Changing a nanobody against an NfeD-like C-terminal domain

The nanobody covers a stretch of strands and neighbouring loops on its target, the NfeD-like C-terminal partner-binding domain. This surface combines a hydrophobic patch of valines, leucine and tryptophan with charged aspartates and arginines. The structures are models, and every effect on binding is a prediction drawn from them rather than a measurement.

Target: MHSDLSPSGRTGVLLVGTRGQRGPGEVLIRIRGGLETFLAWSDTELPKGTTVLVVDTRGRRTVDVVAWDASEPTS

Starting nanobody: QVQLVESGGGLVQPGGSLRLSCAASGSISGINVMGWYRQAPGKQRELVAHITSGGYPDYADSVKGRFTISRDNAKNTVYLQMNSLKPEDTAVYYCNERRFSRSGGGPGNIEVYNSWGQGTQVTVSS

Predicted complex (target, then binder):
């Protein structure tokens, strides 16, 4: 079950920008006492250097991310 | 359906402290972000602080060093410790929870759900 080893809920920085549906980027995450890189998909393009939140995983070191600095509450 | 119950607002003198609490009820699957926004009269609502379910906080520049956000995942509750309060901090403070779920089946397609509390007044005045 557990999320101790999961990247979900952690933040990271994009080392390679995402390209929306055209392709993943790469996110650097502090996990397991170190730094690890995951392939990162997002709905829109996010540039290199963006801080992101990991919201789900897809296996094979692939995650779904959203921009962390976004405050876009849907009322 | 998530309900957010806020407490801790009030009237304090400049330099004083308050601690806000916000408890979320209802089922949560996956990760969330909880935090606080504020709205002063005549201004737009702005982020104060938020924290992920993994414990990663972020703060508005205007409150860094004075405010601390924390959460207790077992109680699904977020706290905002507000120290060194200034008149500029006077506002209605709203608790927010953002949840994320897959949508559409494709990579990166994430649906965001927001819930808001009713707000608690913080007034900093001599």

Numbering runs sequentially along each chain, not by an antibody scheme, and substitutions are always in the binder.

Round 1 makes T52V+P107N+N109Y. In CDR2, T52 hydrogen-bonds to the target's G9 backbone and rests against L53 and W68. In CDR3, P107 lies on target W41, while N109 only grazes Q21 and D43. Predicted affinity improves over the starting design, and all three are carried forward. The pose shifts: V52 sits on target G9 and L53, N107 adds hydrogen bonds to target R58, and Y109 covers target V55, D56 and D64, hydrogen-bonding to D56. Fuller coverage plausibly helps, but no substitution can be credited alone.

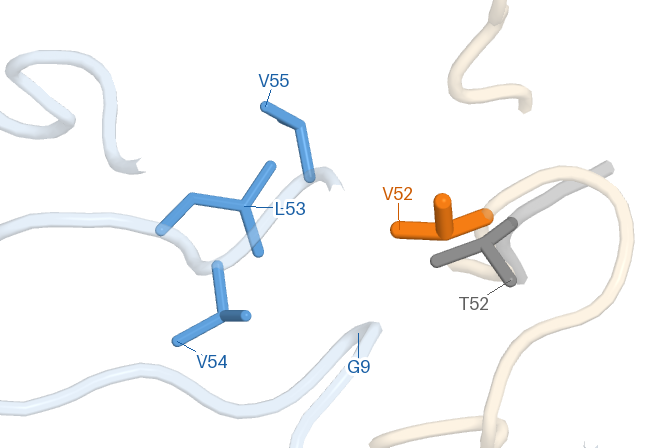
T52V near target G9, L53 and V55, with the old binder laid onto the new pose; the old side chain is gray, the new one orange and target residues blue. Only one of the repeated predictions is pictured each time, with dashes for its possible hydrogen bonds; the text goes by what most predictions agree on, which may be fewer bonds.

Round 2 tries R102H in CDR3, where the arginine forms a salt bridge with target D64 but also approaches the positive R58. Given this substitution, the model expects essentially unaltered binding, and it is not kept. Histidine makes no lasting contact, so perhaps losing an attraction and a repulsion together evens out.

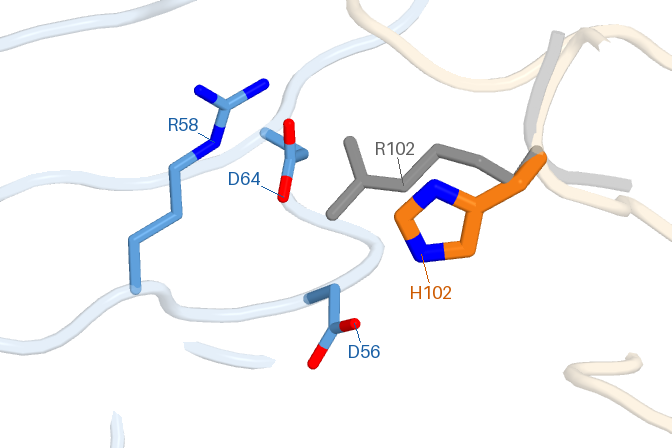
R102H beside target D56, R58 and D64.

Round 3 combines D58E+G108S+Y109S. The binder's D58, in CDR2, skims target G9; G108 brushes target S42, D43, R58 and D64; and Y109 covers V55, D56 and D64. The combination leaves the predicted hold looser than in the best design so far. The pose moves, and although E58 hydrogen-bonds to target W68, neither serine settles on anything. Losing the aromatic cover is a likely cost.

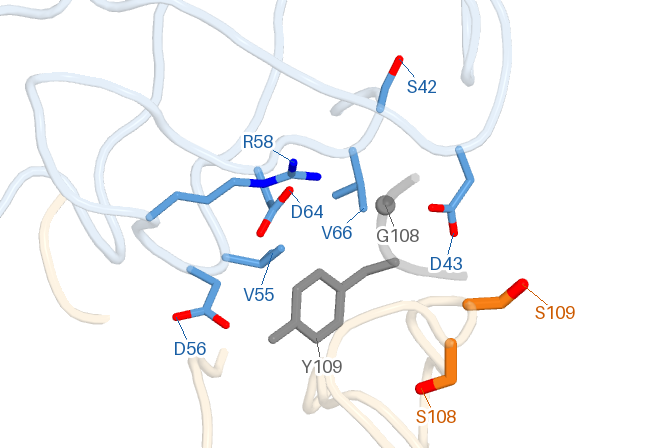
Y109S and G108S near target D43, V55, D56 and D64.

Round 4 tests S103Y+G108Y in CDR3. S103 hydrogen-bonds to target D43, and G108 has only glancing contacts nearby. The computed binding outcome, against the best design so far, is a loss. Y108 lands on target Q21, W41, S42 and D43, but Y103 finds no stable partner, and the binder's N107 loses W41 and a hydrogen bond to R58. New contacts may be displacing useful ones, though either tyrosine could be responsible.

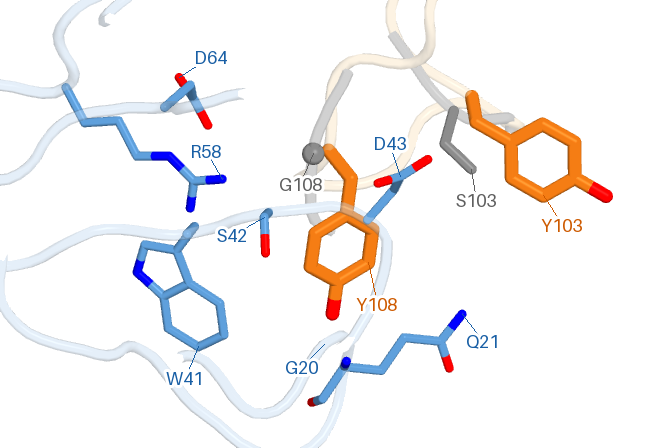
G108Y and S103Y near target Q21, W41, S42 and D43.

Round 5 makes Y109F, removing the hydroxyl from a ring that lies on target V55, D56 and D64 and hydrogen-bonds to D56. Relative to the best design so far, the modelled interaction is neither stronger nor weaker, and tyrosine stays. Phenylalanine covers the same residues, suggesting that the ring matters more than its hydrogen bond.

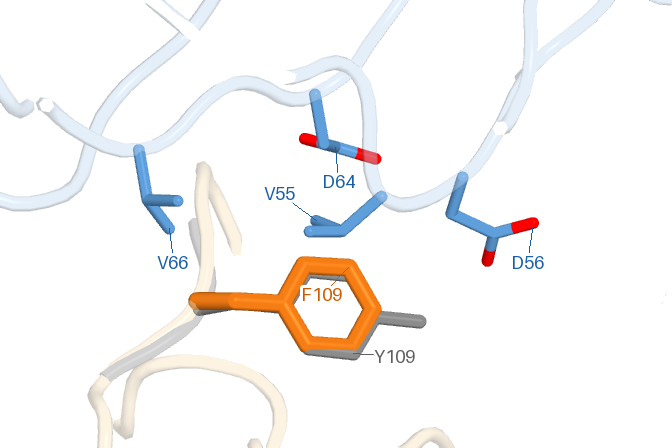
Y109F against target V55, D56 and D64.

Round 6 introduces G55K in CDR2, at a glycine that just reaches target S8. Predicted affinity rises above the best design so far, and K55 is kept. The lysine has no persistent target contact. Its neighbour Y56 now lies against target S6 and S8, giving up R10 and a backbone hydrogen bond with S8. These contacts do not clearly explain the gain.

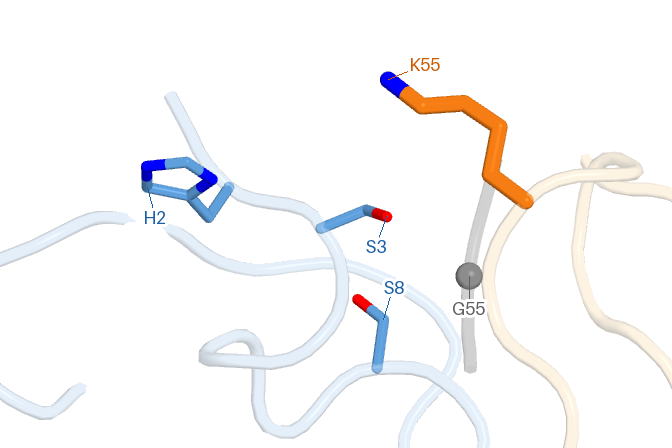
G55K near target H2, S3 and S8.

Round 7 pairs G108L+V112D in CDR3. G108 lightly brushes target S42, D43 and D64, while V112 has no regular partner. With this pair, the model expects improved binding, and both are carried forward. L108 makes a backbone hydrogen bond with target D43 and rests on V55 and D64, as the binder's Y109 leaves V55. D112 stays off the target. The leucine's packing is the visible explanation, but an indirect contribution from D112 cannot be excluded.

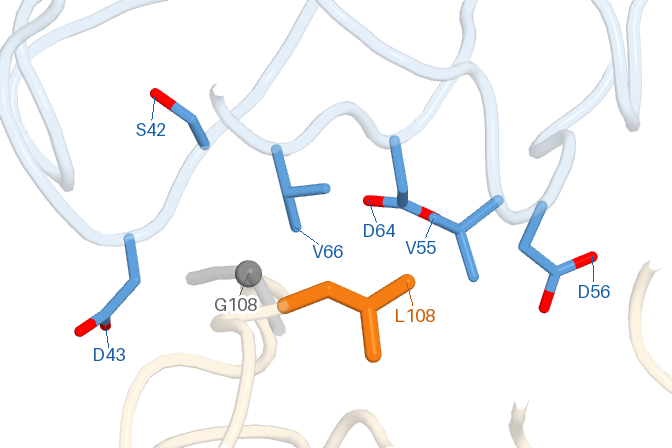
G108L near target D43, V55 and D64.

Round 8 tries V52Y+Y56T in CDR2. V52 nestles against target G9, L53 and V55, and Y56 against S6 and S8. The pair leaves the predicted grip far looser than in the best design so far. The model cannot place this binder reliably, so there are no new contacts to read. Tyrosine may be too large for the valine's space, and threonine may cover too little.

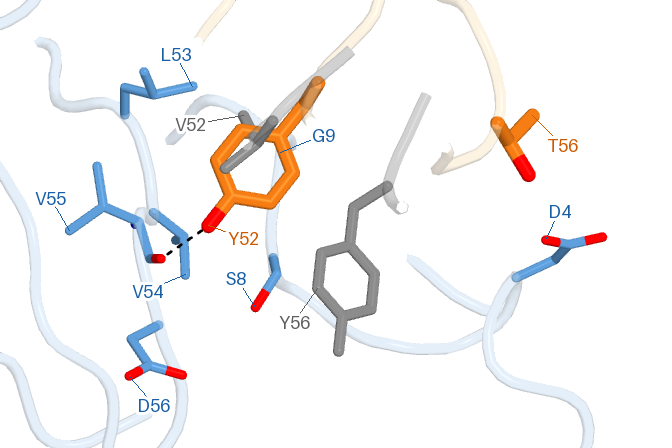
V52Y and Y56T, with target S8, G9, L53 and V55.

Round 9 makes L108Y, replacing the leucine that touches target V55 and D64 and shares a backbone hydrogen bond with D43. Compared with the best design so far, the predicted result is a gain, and Y108 is adopted. It preserves those contacts and adds packing and a hydrogen bond with target D56, probably because it offers both a broad ring and a polar tip. In round 4, with different neighbours, the same side chain lay toward target Q21 and W41, so context appears to matter.

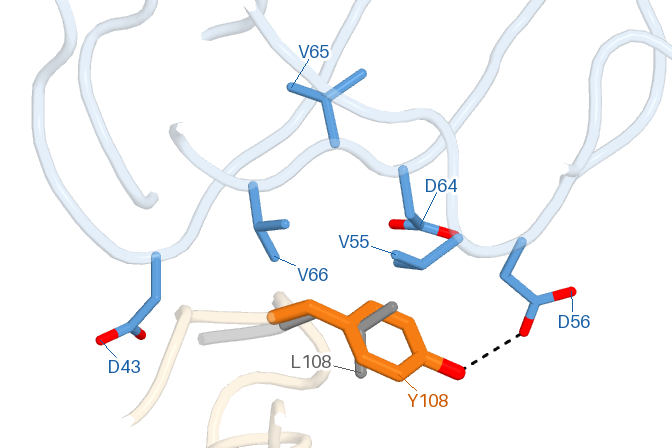
L108Y against target D43, V55, D56 and D64.

Round 10 combines H50E+G106N+N114S. H50, in CDR2, hydrogen-bonds to the target's G9 backbone. In CDR3, G106 grazes target R58 and D64, and N114 grazes E72 and T74. The modelled interaction is much weaker than for the best design so far. No dependable pose emerges. Glutamate cannot ordinarily donate a hydrogen bond as histidine can, and replacing glycine may strain the loop, but both explanations are conjecture.

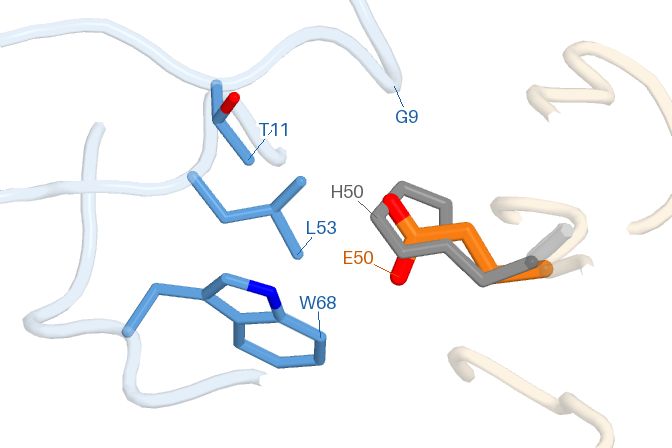
H50E, with target G9, T11, L53 and W68.

Round 11 tests Y56E+N107S. Y56 rests on target S8, while N107 contacts W41, S42 and D43 and hydrogen-bonds to R58 and the S42 backbone. Predicted affinity falls far below the best design so far. E56 scarcely reaches the target. S107 retains the R58 bond but loses W41 and the S42 bond, and Y108 loses its backbone link to target D43. Both loops appear to give up support.

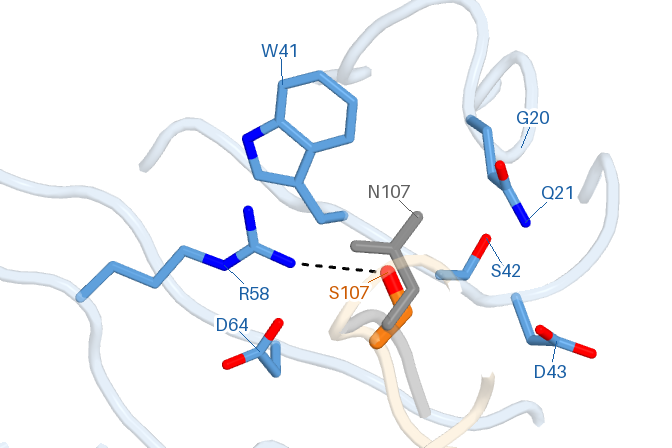
N107S near target W41, S42, D43 and R58.

Round 12 makes V33I+R98K+I110E. V33, in CDR1, touches target L53 and W68. In CDR3, R98 also leans on W68, and I110 on V66 and W68. Given these substitutions, the model expects greatly diminished binding. I33 and K98 keep their predecessors' partners, whereas E110 loses both. Putting a charge beside hydrophobic surface is the likeliest cause, although it is not tested alone.

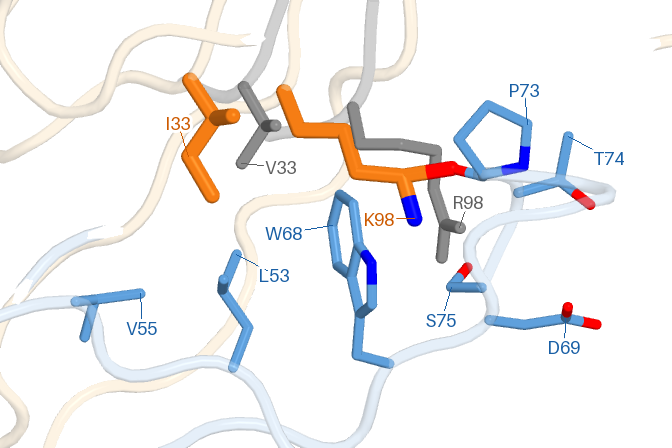
V33I and R98K near target L53 and W68.

Round 13 takes Y56E by itself, again replacing the ring on target S8. It leaves the computed hold looser than in the best design so far. Glutamate only skims target S3 and S8, and a new salt bridge from binder K55 to target D56 evidently does not compensate. The drop is smaller than in round 11, implying that N107S adds a cost there.

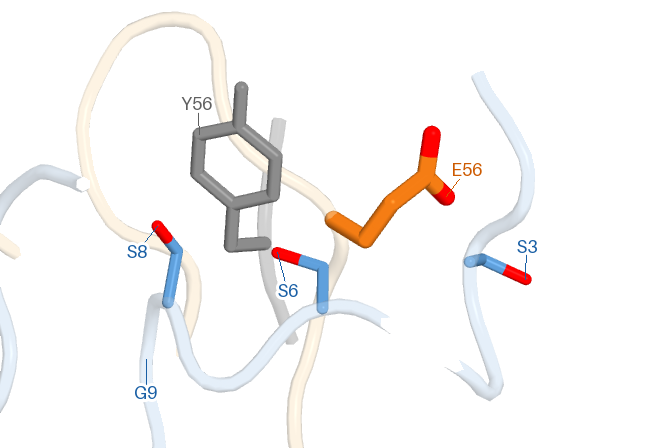
Y56E near target S3, S6, S8 and G9.

Round 14 tries S103N, where serine sits against target D43 and hydrogen-bonds to it. The predicted outcome, against the best design so far, is a loss. Asparagine keeps D43 and adds a hydrogen bond to target Q21, but binder V52 and I110 lose target V55 and V66, respectively. The larger side chain may buy a polar contact at the expense of hydrophobic fit.

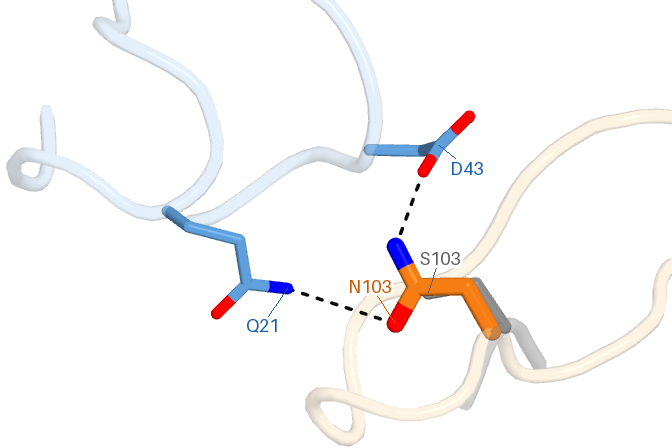
S103N beside target Q21 and D43.

Round 15 makes R98D, at the arginine lying on target W68. Relative to the best design so far, this makes the predicted interaction far weaker. Aspartate hardly reaches the ring, and Y108 loses its backbone bond to target D43. A long, positive side chain probably suits the tryptophan better than a short, negative one, especially with target D69 next door.

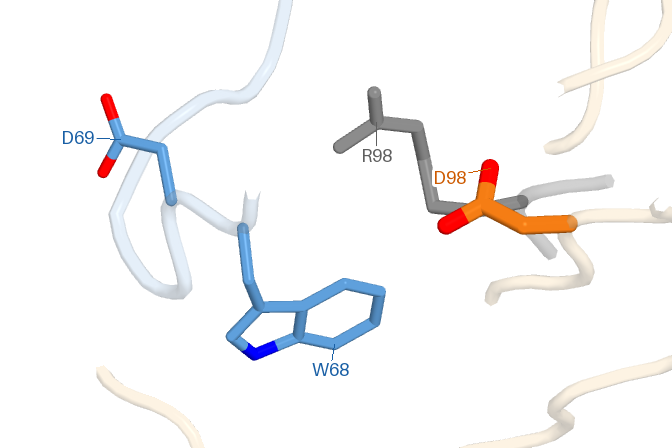
R98D beside target W68 and D69.

Round 16 combines D58S+F100W+Y108D. Binder D58 touches target R10, F100 in CDR3 rests on V55, and Y108 spans V55, D56 and D64 while bonding to D43. Predicted affinity drops far below the best design so far. The model finds no trustworthy pose. An aspartate at 108 would face the target's aspartates and could be repelled, though the other substitutions may contribute.

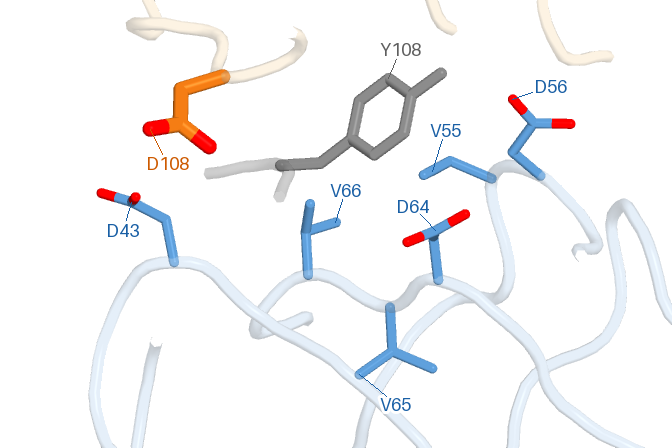
Y108D near target D43, V55, D56 and D64, with the variant laid onto the earlier design's pose.

The best design overall comes from round 9 and carries T52V+G55K+P107N+G108Y+N109Y+V112D. It has a confidently modelled interface and is predicted to bind far better than the start.

Final nanobody: QVQLVESGGGLVQPGGSLRLSCAASGSISGINVMGWYRQAPGKQRELVAHIVSGKYPDYADSVKGRFTISRDNAKNTVYLQMNSLKPEDTAVYYCNERRFSRSGGGNYYIEDYNSWGQGTQVTVSS

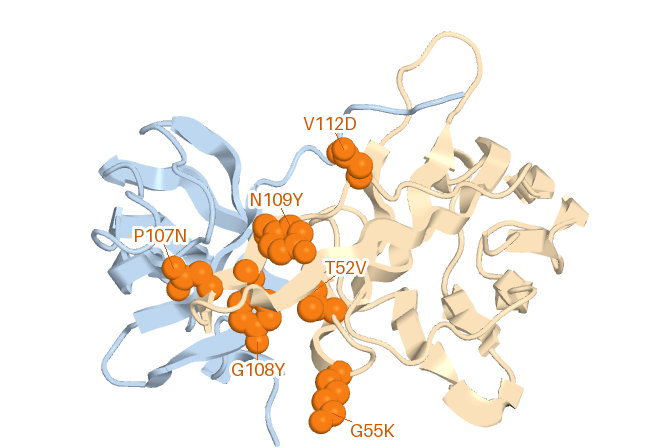
The whole final complex, with the target pale blue, the binder pale orange and side chains that differ from the start as orange spheres.

For this target, the predictions favor covering the hydrophobic patch of L53, V55, V66 and W68 with the binder's V33, V52, F100 and I110, alongside a long, positive R98 on W68. Around target D43, D56 and D64, they favor tyrosine at binder position 108, supported by a small S103 and by N107 reaching target W41, S42 and R58. In CDR2, they favor keeping Y56 against target S8 and retaining K55, whose benefit is unexplained.

They argue against acidic side chains at binder positions 56 and 98 and, less certainly, at 50, 108 and 110. Enlarging 103 is also disfavored, as, tentatively, is a bulky ring at 52. An extra hydrogen bond appears worth having only when the surrounding packing survives.